Client: The target is a DUF1934 domain-containing protein, with this sequence: MTAITINLTSKITQENESETFTKQIPGKMTEENGITRISYDEEEAISVKMLLKEDELIIRRGADKNNYSFMKFVPGEKESCRYVVEGRQMDMVSVTNLLEYVTQEDGSRKLRVEYDLFNGLYLIGNYTVTLIFT

The starting minibinder is: SKEERKAAQAKRAAELEAELLDILARLREVAEAEGDEEVLAEIDAAIELIERIHERAGERGGLFVGDALFIMIGIYRNLLAYMQRQHEERQRRQ

In silico complex, binder last:
Amino acid sequence: MTAITINLTSKITQENESETFTKQIPGKMTEENGITRISYDEEEAISVKMLLKEDELIIRRGADKNNYSFMKFVPGEKESCRYVVEGRQMDMVSVTNLLEYVTQEDGSRKLRVEYDLFNGLYLIGNYTVTLIFT
Amino acid sequence: SKEERKAAQAKRAAELEAELLDILARLREVAEAEGDEEVLAEIDAAIELIERIHERAGERGGLFVGDALFIMIGIYRNLLAYMQRQHEERQRRQ
Repeated sequence: MTAITINLTSKITQENESETFTKQIPGKMTEENGITRISYDEEEAISVKMLLKEDELIIRRGADKNNYSFMKFVPGEKESCRYVVEGRQMDMVSVTNLLEYVTQEDGSRKLRVEYDLFNGLYLIGNYTVTLIFT
Repeated sequence: SKEERKAAQAKRAAELEAELLDILARLREVAEAEGDEEVLAEIDAAIELIERIHERAGERGGLFVGDALFIMIGIYRNLLAYMQRQHEERQRRQ
């Protein structure tokens, strides 16, 4: 595991209103055999773990086995999402519009996912998550 | 400052909570008019969830997969729009 510093930007757009959140977070990374693993902690003992393969990103976020959210992003695909808040599961569907992982000219890594989130047939919002790390 | 950021976060959380409670109140009116007991129960469950989120407010958390309040606003605003259309359609048939 390699120590990294993550610059996280998360943007949420709903009904033409948007919110942007930016935070710098210490984390860890491994890369082997085409698989990239990223982990970092949020407050309240929330662990975020990401697994990136060729064209697939998996994110697990939670405090324990009963209180975790799970999302899978495959470009152009619909995927079921497990989103858990205070023990309550909210079943949603994501549609991934973009998944990008590149090494920038300055040597930093950029992971970006854009997706639409649905409850049934109804659009909740458009989401963009960008991690830039060294 | 850290204290300024915490105050701004708390104010924003209160604004989102107020918006969500307003949406739920409007949804309750339509659900009562329609006699929709499943939606009424869903509203009660949502209010209980807001109370638990409020007890933990003061941390923005990772907006990585979205703010819980922002997500709930989206869900219930869409349900409200659906219920309003169904109510209006039923009234036109009368």

Consultant: All the structures and binding effects here come from computation, not measurement.

Client: Is the binder mutant with R52→H and I71→F worse at binding than the starting design?

Consultant: Yes, it's predicted to be worse. Originally, R52 in helix 2 rests against target E86, and I71 in helix 3 nestles among target Y83, M92 and L117. The mutant can't be placed reliably on the target, so its contacts are unknown. A rigid ring may fit that hydrophobic patch poorly, but either mutation could be responsible. The start remains the running best.

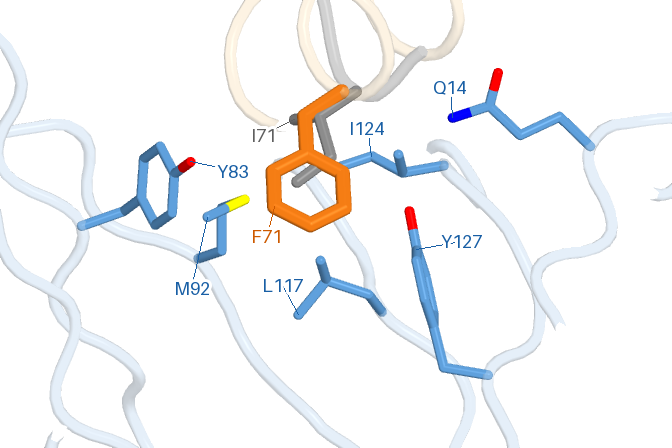
I71→F is shown near target Y83, M92 and L117, with the old side chain gray, the new one orange and target residues blue. Each close-up shows one of several predicted models, with close polar atoms joined by dashes; the text counts only contacts that most of the models share.

Client: Real talk, are R60→I and F70→H together bad news for binding?

Consultant: No, good news: predicted binding rises, and this becomes the running best. Binder position 60, in helix 2, makes no stable contact before or after. In helix 3, F70 lies against target I12, Q14 and E19, with a backbone hydrogen bond to Q14. Histidine keeps the I12 and Q14 contacts and forms a hydrogen bond to E19. A polar ring plausibly suits this partly polar surface, though the credit can't be divided between the mutations.

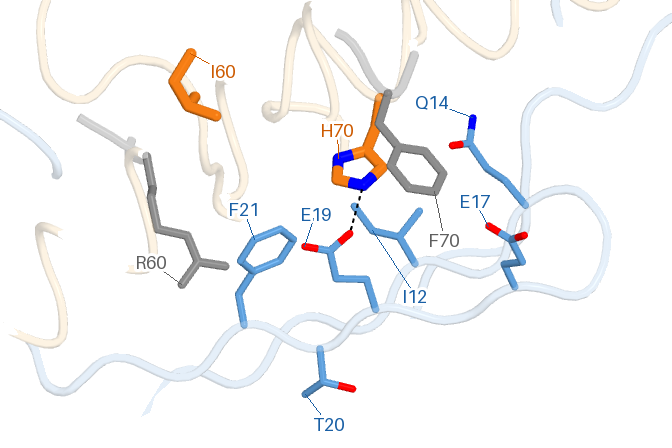
F70→H and R60→I are shown with target residues including I12, Q14 and E19.

Client: If I71→W were adopted, would it be worth keeping for binding purposes?

Consultant: No, modelled binding declines with it. Tryptophan still meets target Y83 and M92, but trades L117 for V85 and M90. Binder M72 loses target M90, while binder F64 picks up target M71 and Y83. The bulky ring probably fits this patch less well than isoleucine, despite the new contacts, so binder I71 stays.

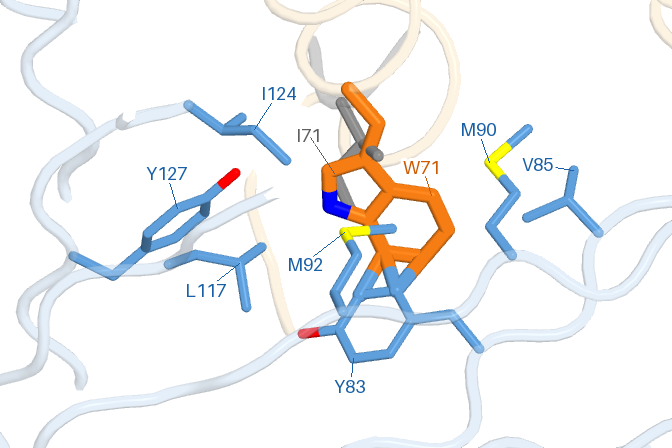
I71→W is shown among target Y83, V85, M90, M92 and L117.

Client: Does the I75→M mutant show enhanced affinity over the running best?

Consultant: No, predicted affinity is comparable. I75, in helix 3, touches target N119. The longer, flexible methionine also reaches target M90 and M92, while binder H70 stops packing against target Q14. The extra hydrophobic reach brings no clear net benefit, and isoleucine is retained.

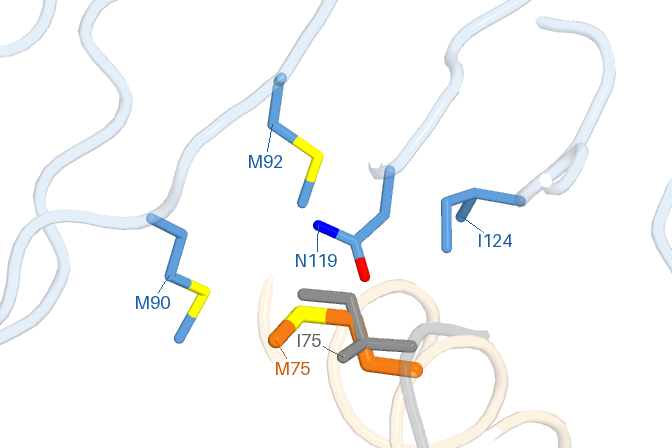
I75→M is shown beside target M90, M92 and N119.

Client: Is binding to the target lower or higher after A81→R?

Consultant: Higher, by prediction. A81, in helix 3, has no lasting contact with the target, whereas arginine forms a salt bridge with E15 in a target loop. Its length and positive charge likely let it engage an acid that alanine can't reach. This mutant is the new running best.

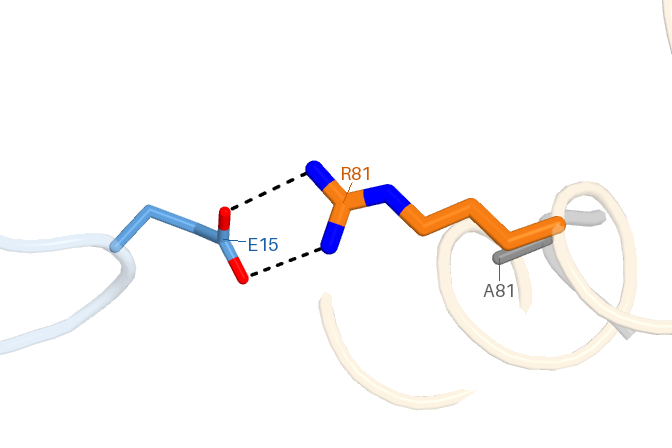
A81→R is shown with target E15.

Client: Is the R81→P mutant worse at binding than the running best?

Consultant: Yes, it's computed to be worse. The salt bridge to target E15 disappears, proline offers no contact in return, and binder I75 loses touch with target I124. Proline also lacks the backbone NH that a helix uses for hydrogen bonding, so it may unsettle helix 3. R81 stays.

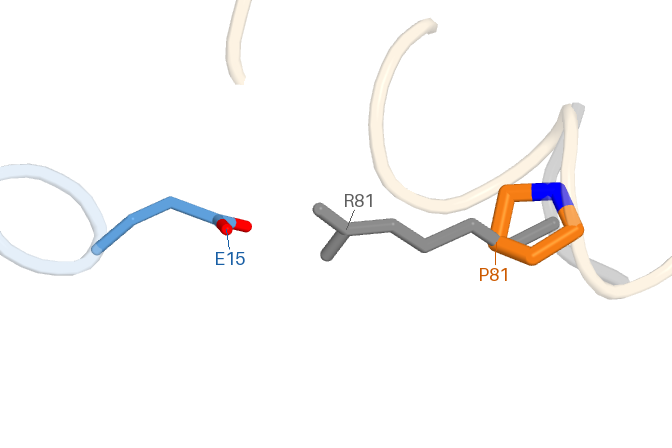
R81→P is shown with target E15.

Client: Is I73→K bad news for binding?

Consultant: No, the prediction is neutral news. I73, in helix 3, only grazes target Q14, and lysine just brushes Q14 and E17. Binder R77 gains a salt bridge to target E15, without a clear overall effect. Position 73 seems too peripheral for this swap to matter, and the running best stands.

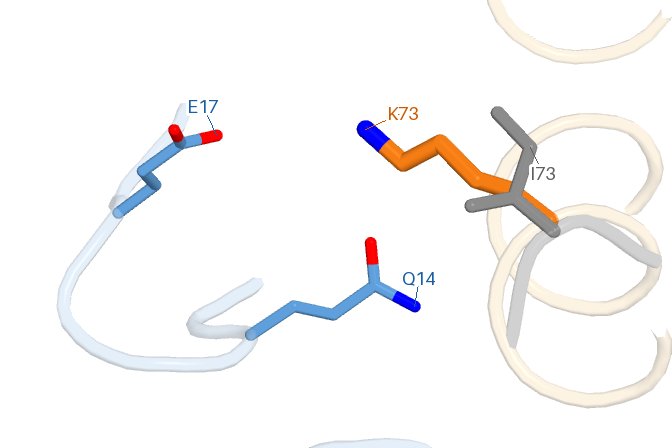
I73→K is shown near target Q14 and E17.

Client: Would I60→H together with H70→G be worth keeping?

Consultant: No, predicted binding declines sharply, so neither is kept. Binder position 60 has no settled contact either way. Glycine at 70 preserves the backbone hydrogen bond to target Q14, but gives up the packing against I12 and the hydrogen bond to E19. Binder I75 also loses target I124. Removing that side chain and putting a flexible glycine in a helix is the likelier cause, though I60→H may contribute.

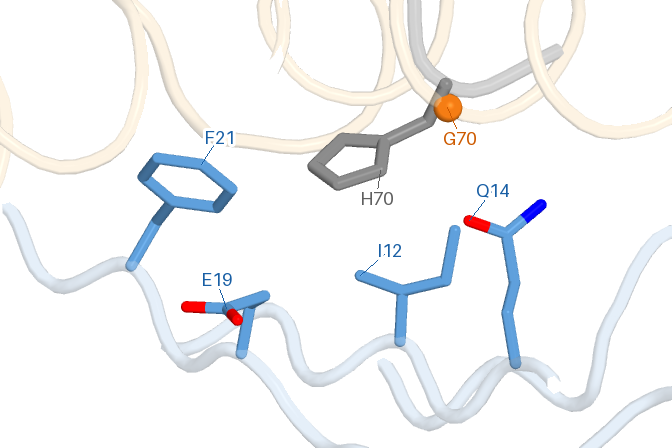
H70→G is shown with target I12, Q14, E19 and F21.

Client: Does the mutant with R56→N and E59→K show enhanced affinity?

Consultant: No, computed affinity is comparable. Both sit in helix 2. R56 lies against target E86 and forms a salt bridge with it, which asparagine replaces with a hydrogen bond. E59 hardly reaches target E43, whereas lysine adds packing and a salt bridge there, plus a backbone hydrogen bond to target R61. Binder G62 gains a backbone bond to target V84, and binder L63 meets target S69 and F73. Gains and losses may cancel, and neither mutation carries forward.

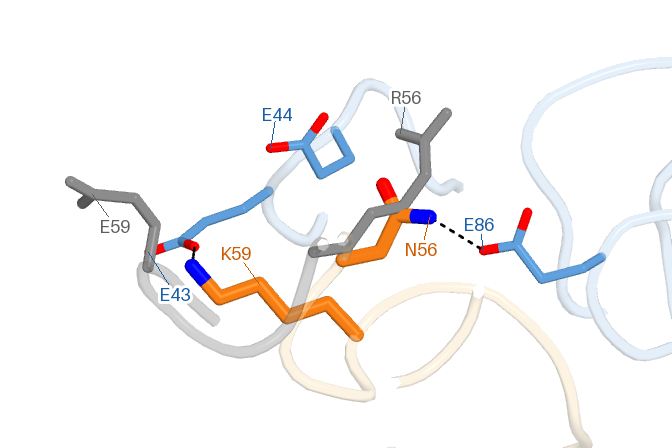
E59→K and R56→N are shown with target E43, E44 and E86, with the old binder overlaid on the new pose.

Client: Is binding lower or higher after R56→Y with N78→E?

Consultant: Lower, in the prediction. Tyrosine only skims target E86, so the salt bridge goes. N78, in helix 3, leans on target Y122 and forms a hydrogen bond to the backbone of L123. Glutamate keeps the Y122 contact, but loses that bond and brings negative charge close to target E15. Either mutation could hurt beside these acidic loops, and both are dropped.

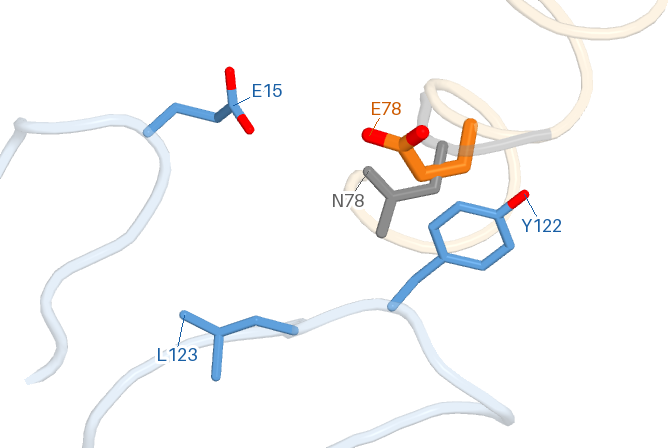
N78→E is shown with target E15, Y122 and L123.

Client: Is the G66→I mutant worse at binding than the running best?

Consultant: No, it's predicted to be far better, and it becomes the running best. G66, in helix 3, has no stable contact, and isoleucine only brushes target E19, which hardly explains the gain. The binder also shifts its pose. In helix 1, K2 gains a salt bridge to target E44 and Q9 a hydrogen bond to target E43, although R5 approaches the similarly charged target K23. Binder I75 loses target I124 here too, so that contact seems dispensable. Replacing glycine may steady the helix or favor the new placement.

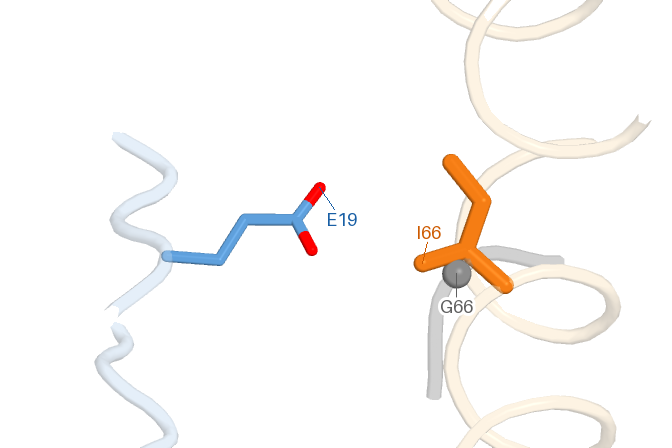
G66→I is shown near target E19.

Client: Real talk, is L63→D bad news for binding?

Consultant: No, it's expected to be neutral. L63, in helix 3, sits against target F21, E42 and E43. Aspartate exchanges that packing for a salt bridge to target K23, while lying close to the negative E42 and E43. Binder G62 adds a backbone hydrogen bond to target E43. The new attractions may offset the repulsion and lost packing. Leucine stays.

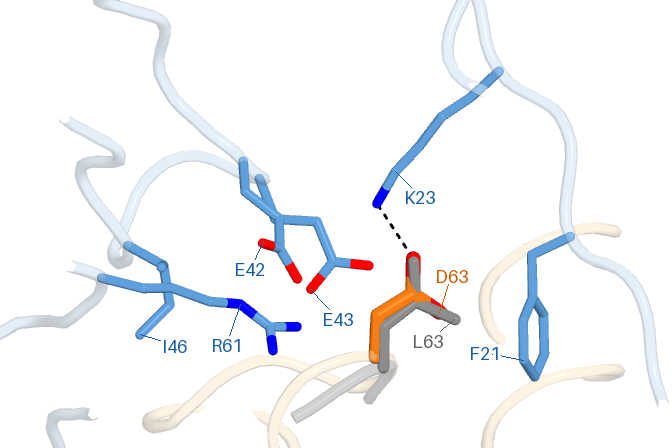
L63→D is shown among target F21, K23, E42 and E43.

Client: If R52→K were adopted, would it be worth keeping?

Consultant: Not especially; modelled binding barely changes. Lysine rests against target E86 as arginine does, and binder L49 gains contact with target V85. Both side chains are long and positive, which probably makes them interchangeable here. The running best keeps R52.

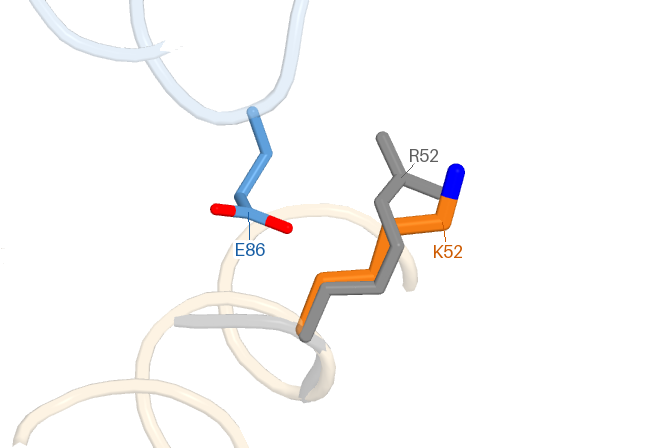
R52→K is shown beside target E86.

Client: Does the I50→V mutant show enhanced affinity over the running best?

Consultant: No, it's predicted to be comparable. Neither residue at this helix 2 position engages the target consistently, so trimming a methyl group apparently leaves the interface alone. The mutation isn't adopted.

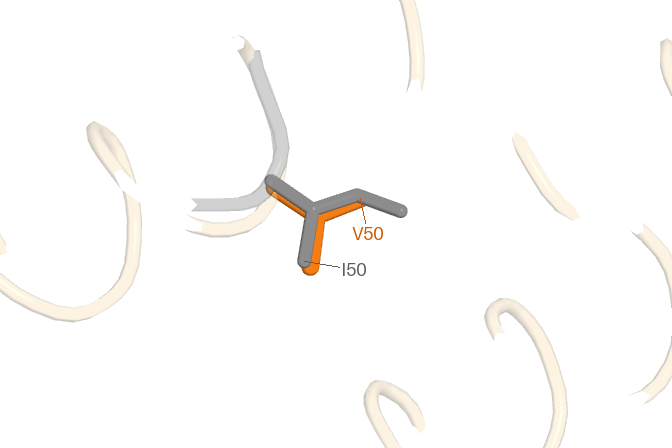
I50→V is shown with no target residue near enough to draw.

Client: Is binding lower or higher after R5→D?

Consultant: Neither; computed binding is essentially the same. R5, in helix 1, sits near the positive target K23. Aspartate removes that pairing of like charges but makes only glancing contact with the lysine. The repulsion may cost little to begin with, and R5 remains.

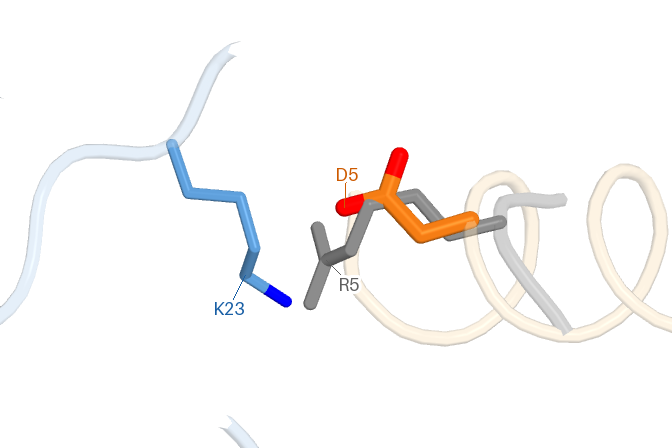
R5→D is shown near target K23.

Client: Is the H70→Q mutant worse at binding than the running best?

Consultant: No, they're comparable in the predictions. Glutamine keeps the packing against target I12, the backbone hydrogen bond to Q14 and the hydrogen bond to E19, though not the side-chain bond that histidine now makes to Q14. Binder L49 moves from target R88 to V85, and binder I71 and I75 pick up target I124. Glutamine seems to cover histidine's main roles without improving on them, so H70 stays.

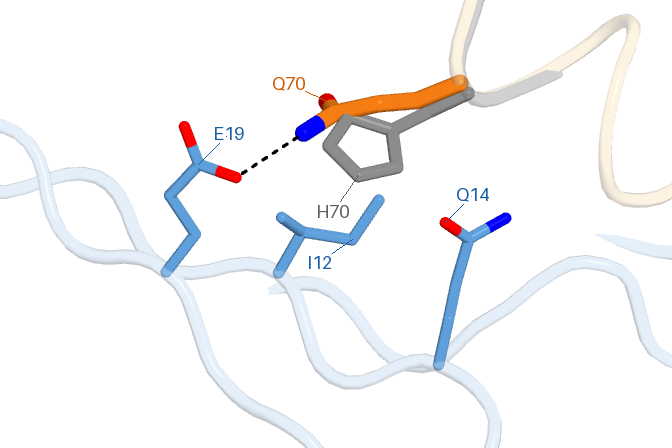
H70→Q is shown with target I12, Q14 and E19.

Client: Which design is best overall?

Consultant: The one carrying R60→I, G66→I, F70→H and A81→R. It's predicted to bind far better than the start, and its interface is modelled with confidence. Its sequence is: SKEERKAAQAKRAAELEAELLDILARLREVAEAEGDEEVLAEIDAAIELIERIHERAGEIGGLFVIDALHIMIGIYRNLLRYMQRQHEERQRRQ

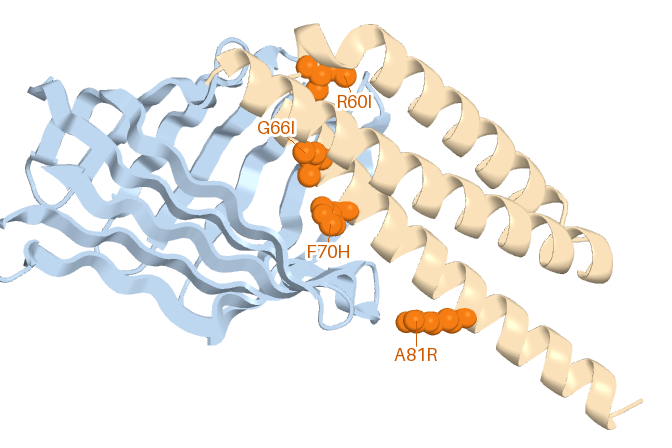
The whole final complex is shown with the target pale blue, the binder pale orange and side chains that differ from the start as orange spheres.

Client: So what does this target want from a binder?

Consultant: The predictions favor a hydrophobic center on helix 3, with polar and charged contacts around it. Binder I71 fits against target Y83, M92 and L117, flanked by binder A68 on target V85 and binder M72 on target M90. Position 70 suits a polar side chain, histidine or glutamine, that can both touch target I12 and form a hydrogen bond to E19. At binder position 66, isoleucine is strongly favored over glycine despite little direct contact.

Around that center, the favored design meets the target's acidic loops with positive side chains: binder R81 pairs with target E15, binder R56 with target E86, and binder K2 and K6 with target E44. Of these, only R81 is supported by single mutations. Binder N78 adds a hydrogen bond to the target backbone, and in the final pose binder I60 rests against target N67 and E86.

The swaps at binder positions 5, 50, 52, 63, 73 and 75 make little predicted difference, even where they add contacts. The predictions argue against tryptophan at 71 and proline at 81. They also caution against glycine at 70, phenylalanine at 71, and tyrosine at 56 with glutamate at 78, though that evidence comes from paired mutations.